Building a Nanobody Interface on a Bacterial DUF4258 Domain, One Change at a Time

The surface covered here belongs to a DUF4258 domain-containing protein from Bacteria. It mixes two kinds of chemistry. Helices and strands supply greasy side chains, while strands and nearby loops add several positively charged arginines, along with glycine, histidine and proline. The binder is a nanobody, a single antibody domain that reaches its target mainly through three loops, called CDR1, CDR2 and CDR3. Every structure and every binding effect described below is a computational prediction, not a measurement, and whether any of these designs really binds is unknown.

Target sequence: MWDERLVGAIVRAAREDLQQQKWARDFADKLKERGITISLLNRAIIDADAIVLYRHKGRYVIGFCHERLQIIAAWSPRHPSRWVTSFRRPEVLRYLLRAEDAELLWAKG
Starting binder sequence: EVQLQASGGGFVQPGGSLRLSCAASGYLFRFLIVGWFRQAPGKEREFVSAITPGSKPKTYYADSVKGRFTISRDNSKNTVYLQMNSLRAEDTATYYCAPVDIDDDGNIDYDYDYWGQGTQVTVSS

Co-folded model of the target and the binder:
């Protein structure tokens, strides 16, 4: 069961890592290639429409989905925690949930 | 950060049962794949079992323990369990739990720097 306190803690930890530049080796290059600014990432995280648990390169990550901005930002909670990828596409939530092992953790009511 | 602590080891006769616990101190536990490993003196650490997060977890077992060991998780207690039945002398080892990655081929990768203290399981007549 996901409560408001847990979601808040996830968002705070993910934002702290972004501010401290705790990210995978190729994360900054991916952002540059895809035209995604740090400001855009912060908007997607704070105002996300949904948070999804899904599998990325062998581990489960937390995807922050913003439907209107058509962006997904993925954060790995595994120690050490870090940002691993971000990209834009239509229907970001349906895209992530296509995987059998993906799970919706929270959605804006 | 998440810290994982293994416990529940002890002495048991062959054929006996024991339940190990892997308790997490962090709230991010429920998003992790958790694996059990064991190491006997003079041997390399070997994979035992793993369980994925979510409402429909997948389980993985080493061939040597299939049918005898069962892994489970209880998110309300931030704990993963390893139920060990039909224990044999060859199961004697220190048991550890840690977060792992599992690729699409089923290969398991783990962070050696994350190991806490293990719990000793001794199976002896």
């Amino acid at each position: 069961m996901w409560d408001e306190r847990l979601v808040g803690a996830i968002v705070r930890a993910a934002r702290e890592d972004l501010q401290q530049q705790k990210w995978a080796r190729d994360f900054a290059d991916k952002l540059k290639e895809r035209g995604i600014t740090i400001s855009l990432l912060n908007r997607a995280i704070i105002d996300a429409d949904a948070i999804v648990l899904y599998r990325h390169k062998g581990r489960y990550v937390i995807g922050f989905c913003h439907e209107r901005l058509q962006i997904i930002a993925a954060w790995s909670p595994r120690h050490p925690s870090r940002w691993v990828t971000s990209f834009r596409r239509p229907e970001v939530l349906r895209y992530l949930l296509r995987a059998e092992d993906a799970e919706l953790l929270w959605a804006k009511g | 950060e998440v810290q994982l602590q293994a416990s529940g080891g002890g002495f048991v006769q062959p054929g006996g049962s024991l339940r190990l616990s892997c308790a997490a101190s962090g709230y991010l536990f429920r998003f992790l794949i958790v694996g059990w490993f064991r190491q006997a003196p003079g041997k390399e650490r070997e994979f035992v079992s793993a369980i994925t997060p979510g409402s429909k977890p997948k389980t993985y077992y080493a061939d040597s323990v299939k049918g005898r060991f069962t892994i489970s998780r209880d998110n309300s207690k931030n704990t993963v369990y390893l139920q060990m039945n039909s224990l044999r002398a060859e199961d004697t080892a220190t048991y550890y739990c840690a977060p792992v990655d599992i690729d699409d081929d089923g290969n398991i990768d783990y962070d050696y720097d994350y190991w806490g203290q293990g719990t000793q399981v001794t199976v002896s007549s």

Residues are numbered sequentially along each chain, not by an antibody scheme.

In the starting model, the binder's CDR1 covers the greasy ground. Its Phe31 sits among the target's Trp2, Ile10, Leu53, Ile62 and Leu105, and Tyr27 lies against Leu6, Ala9 and Ile10. In CDR2, Pro53 rests on the target's Leu53 and Tyr60. CDR3 meets the charged ground, where the binder's Asp101 forms salt bridges with the target's Arg59 and Arg78. Each step below tries a change on the parent, meaning the best design so far. The starting design is the first parent.

The first step changes Ile102 to Leu, in CDR3. The predicted outcome for engagement of the target is no clear change, and the parent stays. Residue 102 works through its backbone, which hydrogen-bonds to the target's Arg55 and Gly58, and Leu keeps both bonds. The likely reason for the tie is that one greasy side chain replaces another of equal size while the backbone does the same job.

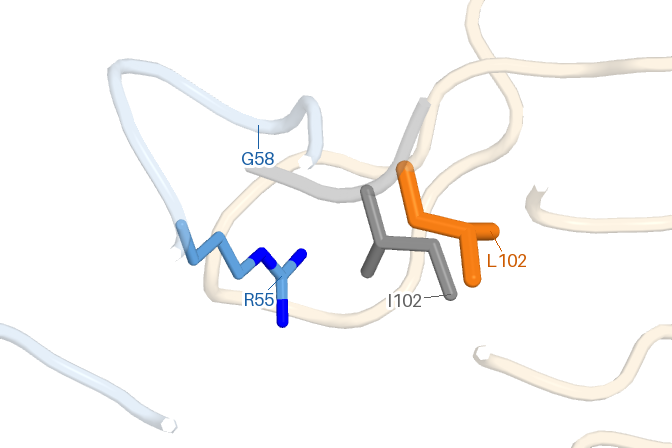
Ile102 (gray) changed to Leu (orange), near the target's Arg55 and Gly58 (blue). Each close-up shows one of several predicted models, with close polar atoms joined by dashes; some don't hold up in repeat predictions, and the text doesn't count them.

The next step changes Tyr27 to Trp, in CDR1. Predicted affinity stands about level with that of the parent, which is kept. Tyr27 touches the target's Leu6, Ala9 and Ile10; the larger Trp keeps these and adds Ala13 and Trp75. The wider contact brings no clear gain, and the contacts do not explain why.

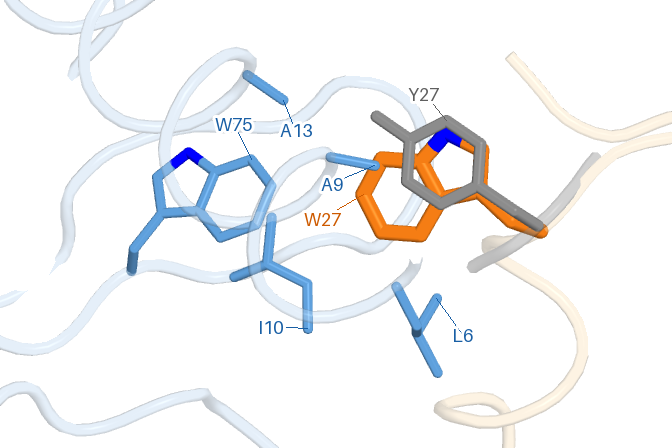
Tyr27 changed to Trp, with the target's Leu6, Ala9, Ile10, Ala13 and Trp75.

Now Leu28 is changed to Gly, also in CDR1. This change is classed, by prediction, as affinity-reducing, so the parent stands. Leu28 lies against the target's Pro77, whereas Gly makes no lasting contact. Gly has no side chain to offer, which probably accounts for the loss.

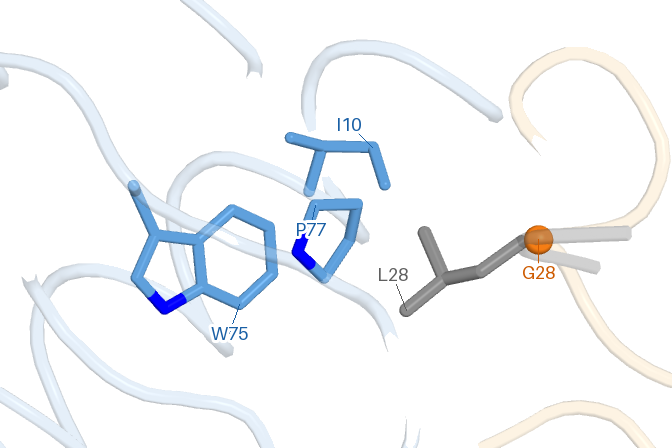
Leu28 changed to Gly, with the target's Ile10, Trp75 and Pro77.

The following step changes Ile33 to Thr. The predicted verdict is essentially unchanged binding, and the parent stays. Ile33, at the end of CDR1, rests on the target's Tyr60; the smaller, more polar Thr only grazes it. Elsewhere, the binder's Asp109 picks up a salt bridge with the target's Arg59 and a backbone hydrogen bond to Arg78. These may offset the weaker packing, though that is only an inference.

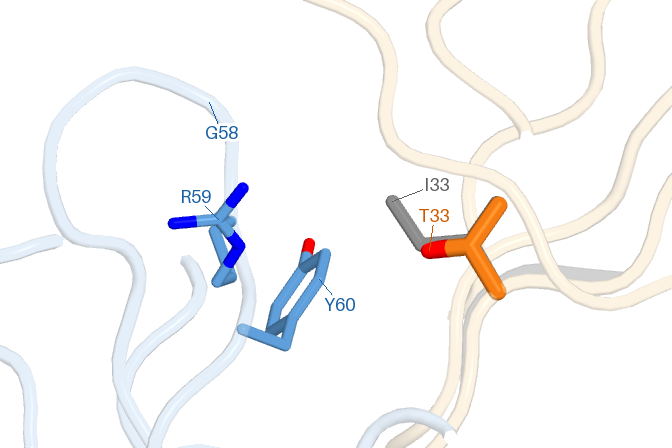
Ile33 changed to Thr, with the target's Gly58, Arg59 and Tyr60.

Attention moves to CDR3, where Val100 is changed to Asn. The predicted outcome for engagement of the target is an improvement, and the design with Asn100 becomes the parent. The contacts do not readily explain it: both side chains touch the target's Arg78 only lightly, and the binder's Asp104 even loses its salt bridge with Arg55. One possibility is that a polar side chain is more at ease than a greasy one beside a charged arginine.

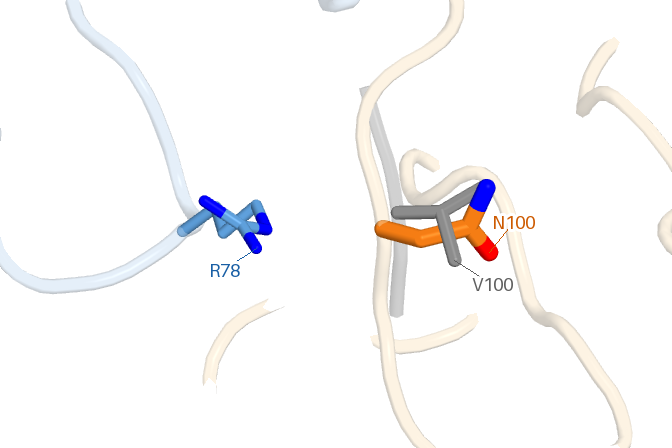
Val100 changed to Asn, with the target's Arg78.

On this new parent, the neighboring Asp101 is changed to Val. Predicted affinity stands below that of the parent, which is kept. Asp101 holds salt bridges with the target's Arg59 and Arg78 and packs on Gly58 and Arg59. Val makes no steady contact with the target, and the backbone hydrogen bonds of Ile102 and Asp103 vanish too. An uncharged side chain cannot replace the salt bridges, which is the probable cause.

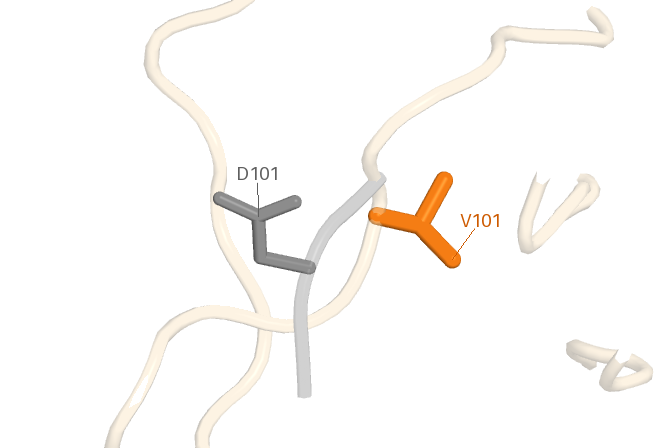
Asp101 changed to Val, with the old binder laid onto the new pose; no target residue is close enough to be drawn.

The same position is then changed from Asp101 to Ser. This change is classed, by prediction, as strongly affinity-reducing, and the parent stays. Ser is polar but carries no charge, and it too loses all steady contact with the target. The missing negative charge again seems the likeliest reason, though the contacts do not show why Ser should fare worse than Val.

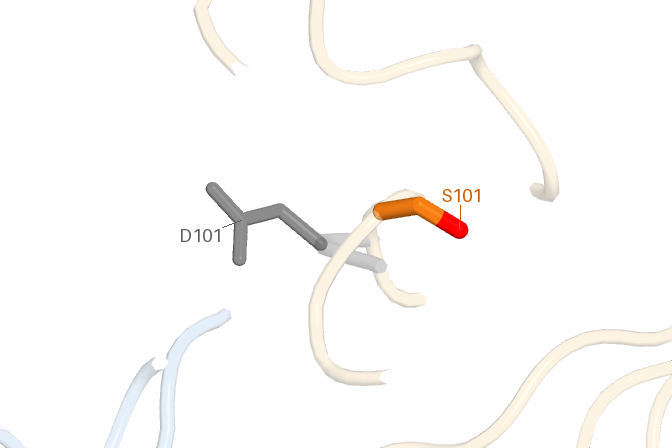
Asp101 changed to Ser, with the old binder laid onto the new pose; no target residue is close enough to be drawn.

In CDR2, Pro53 is changed to Asn. The predicted verdict is greatly reduced binding, so the parent stands. Pro53 packs on the target's Leu53 and Tyr60. With Asn the model no longer settles on a trustworthy placement, so its new contacts cannot be read. A polar side chain is probably a poor substitute on this greasy patch.

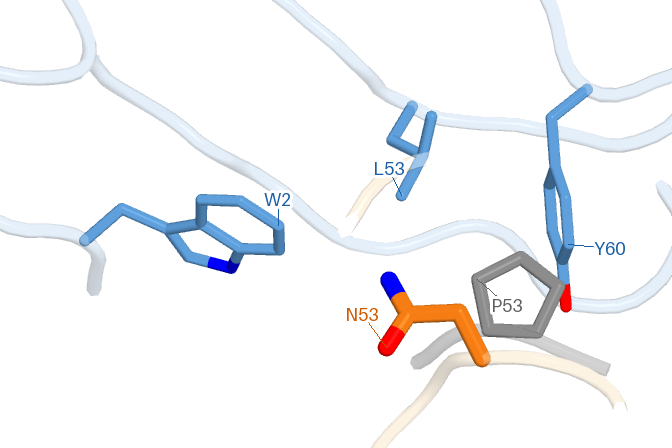
Pro53 changed to Asn, with the target's Trp2, Leu53 and Tyr60.

Back in CDR1, Leu32 is changed to Thr. The predicted outcome for engagement of the target is no clear change, and the parent is retained. Leu32 leans on the target's Pro77 and Arg78; the shorter Thr keeps Arg78 and gives up Pro77, which Phe31 now touches instead. That Thr still reaches Arg78 may be why little is lost.

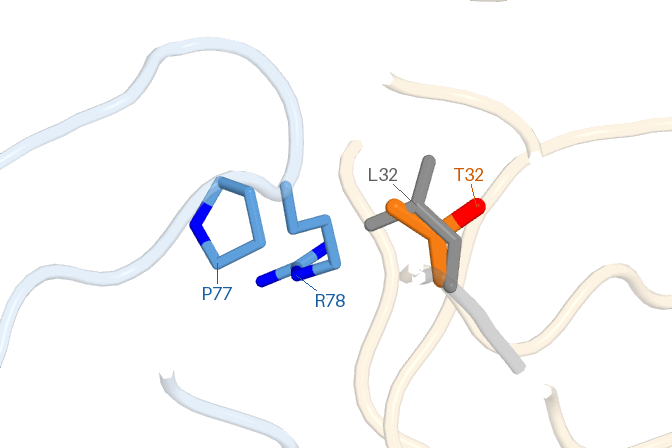
Leu32 changed to Thr, with the target's Pro77 and Arg78.

Next to it, Phe31 is changed to His. Predicted affinity stands far below that of the parent, which remains in place. Phe31 sits among the target's Trp2, Leu6, Ile10, Leu53, Ile62 and Leu105. With His, the model has no dependable placement for the binder. His is also aromatic, but it is more polar than Phe, and that probably suits these greasy surroundings badly.

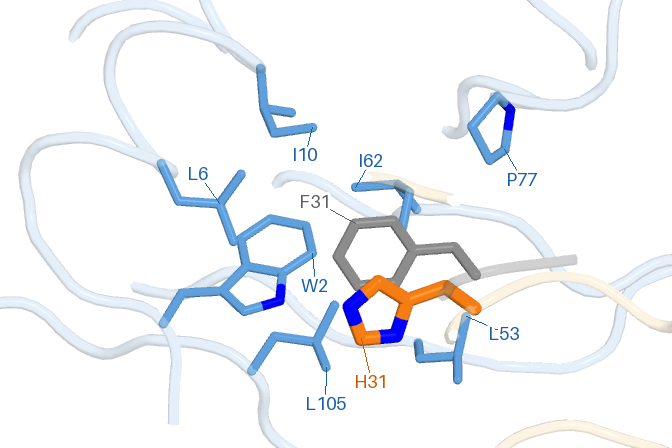
Phe31 changed to His, with the target's Trp2, Leu6, Ile10, Leu53, Ile62, Pro77 and Leu105.

Further along CDR3, Asp111 is changed to Asn. This change is classed, by prediction, as affinity-neutral, and the parent stays. Asp111 only brushes the target's Arg78, His79 and Pro80, and Asn makes no lasting contact at all. With so little contact to begin with, removing the charge here probably costs little.

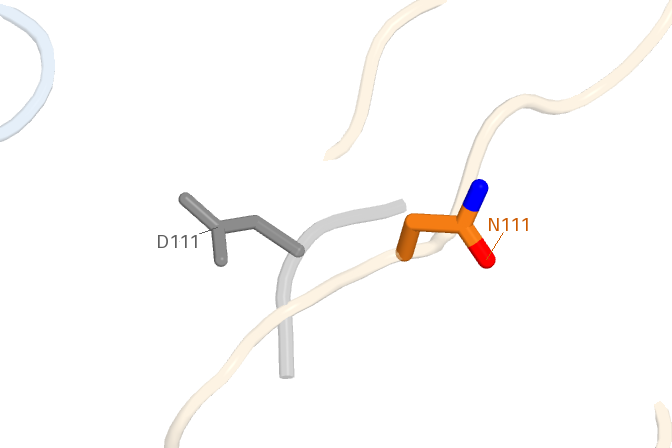
Asp111 changed to Asn, with the old binder laid onto the new pose; no target residue is close enough to be drawn.

Ile102 comes up again, this time changed to His. The predicted verdict is reduced binding, so the parent is kept. The His side chain hydrogen-bonds to the backbone of the target's Gly58, but the binder's Asp101 loses its salt bridge with Arg59, and Asp103 loses its backbone bond to Arg55. Unlike Leu, His appears to disturb the neighboring contacts, and its one new bond seems not to repay them.

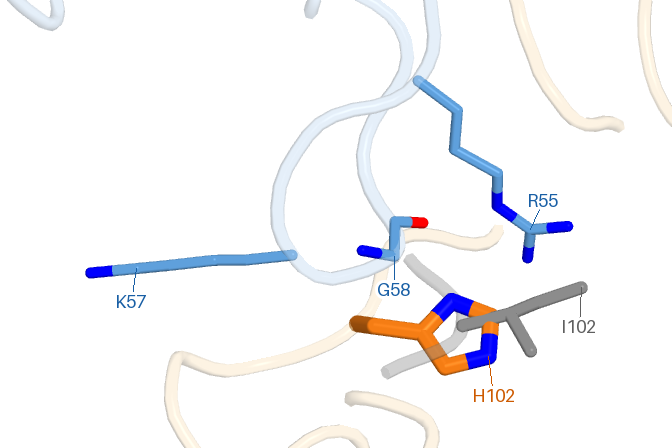
Ile102 changed to His, with the old binder laid onto the new pose and the target's Arg55, Lys57 and Gly58.

Leu28 also returns, now changed to Phe. The predicted outcome for engagement of the target is an improvement, and the design with Phe28 becomes the parent. Leu28 touches the target's Trp75 and Pro77; Phe keeps both and adds Ala9, Ile10 and Ala13. A larger, aromatic side chain can cover more of this greasy patch, which fits both this gain and the earlier loss with Gly.

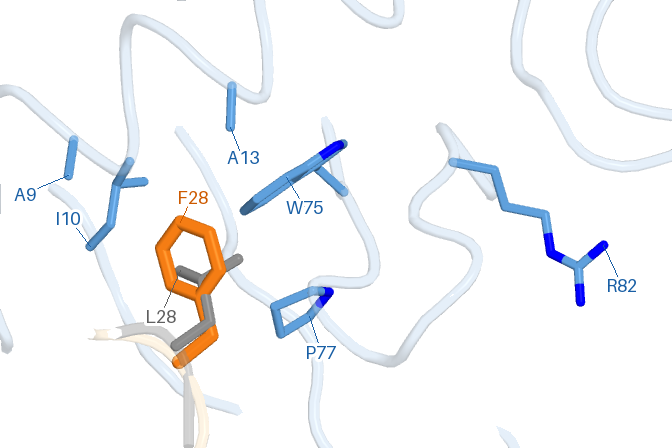
Leu28 changed to Phe, with the target's Ala9, Ile10, Ala13, Trp75, Pro77 and Arg82.

On that parent, Leu32 is changed to Asp. Predicted affinity stands above that of the parent, and the design with Asp32 takes its place. Leu32 packs on the target's Arg78; Asp does so as well and adds a salt bridge. The attraction of opposite charges is the natural explanation.

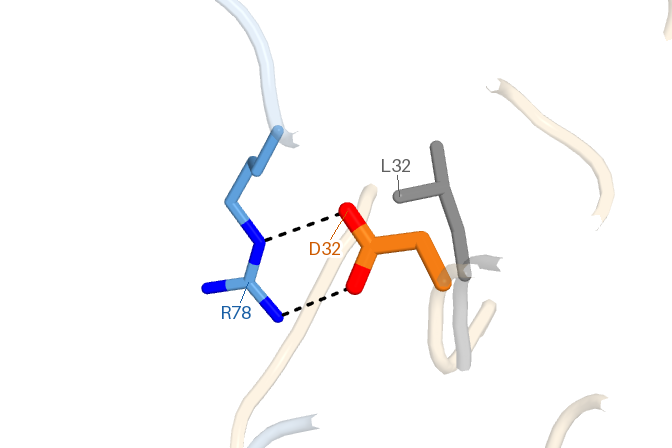
Leu32 changed to Asp, with the target's Arg78.

With Asp32 in place, Ile33 is changed to Val. This change is classed, by prediction, as affinity-reducing, and the parent stays. Val is only slightly smaller and still packs on the target's Tyr60, although the binder's Tyr114 loses its contact with His79. The contacts do not make clear why Val does worse here when Thr, on an earlier parent, made little difference.

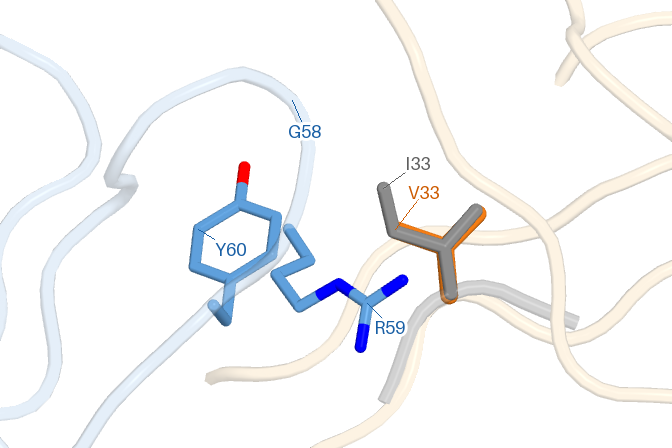
Ile33 changed to Val, with the target's Gly58, Arg59 and Tyr60.

The new Asp32 is itself changed to Arg. The predicted verdict is reduced binding, so Asp32 is kept. The salt bridge with the target's Arg78 gives way to two positive charges side by side, and several backbone bonds from CDR3 are lost as well. Repulsion between like charges is the likely reason.

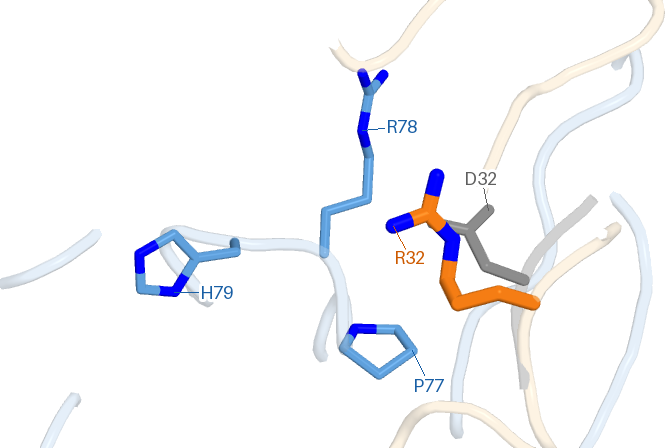
Asp32 changed to Arg, with the target's Pro77, Arg78 and His79.

Ile33 is now changed to Tyr. The predicted outcome for engagement of the target is a large loss, and the parent stands. Tyr still packs on the target's Tyr60 and gains hydrogen bonds to Arg55 and to the backbone of Gly58. Yet Asp32 loses its salt bridge with Arg78, and Ile102 its backbone bond with Gly58. The bulkier side chain probably displaces its neighbors, at a cost its own new bonds do not cover.

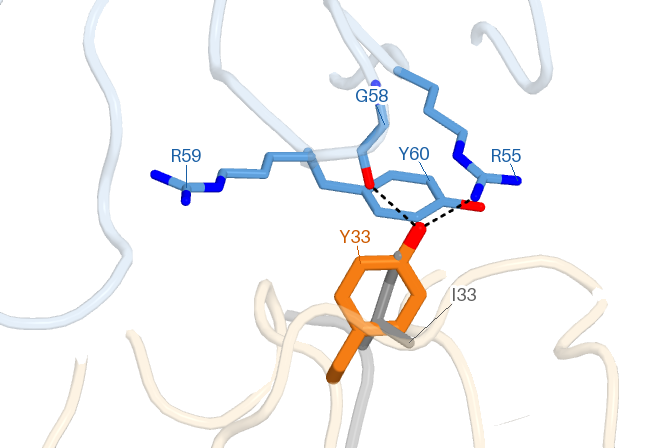
Ile33 changed to Tyr, with the target's Arg55, Gly58, Arg59 and Tyr60.

The overall best is therefore the design carrying Val100 to Asn, Leu28 to Phe and Leu32 to Asp. Together these changes are predicted to make it far better than the starting design.

Final binder sequence: EVQLQASGGGFVQPGGSLRLSCAASGYFFRFDIVGWFRQAPGKEREFVSAITPGSKPKTYYADSVKGRFTISRDNSKNTVYLQMNSLRAEDTATYYCAPNDIDDDGNIDYDYDYWGQGTQVTVSS

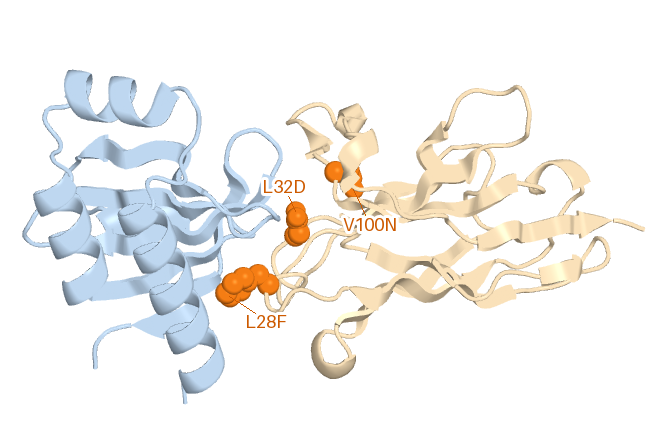
The whole final complex, with the target in pale blue, the binder in pale orange and the side chains that differ from the start as orange spheres.

What does this target want from a binder? The predictions favor greasy side chains over its greasy ground: Phe at 31, Pro at 53, and a large aromatic at 28 to cover Ala9, Ile10, Ala13, Trp75 and Pro77. They favor negative charge opposite the arginines, with Asp101 facing Arg59 and Arg78, and Asp32 facing Arg78. Position 102 seems to need a side chain, such as Ile or Leu, that leaves the backbone bonds to Arg55 and Gly58 intact. Position 33 is best left as Ile, since no replacement improves on it, and Asn at 100 helps for reasons that remain uncertain. The things to avoid are polar replacements at 31 and 53, an empty position 28, loss of the charge at 101, and a positive charge at 32. A last caution is that new contacts alone do not guarantee a gain: Trp at 27, His at 102 and Tyr at 33 all add some, and none is predicted to bind better.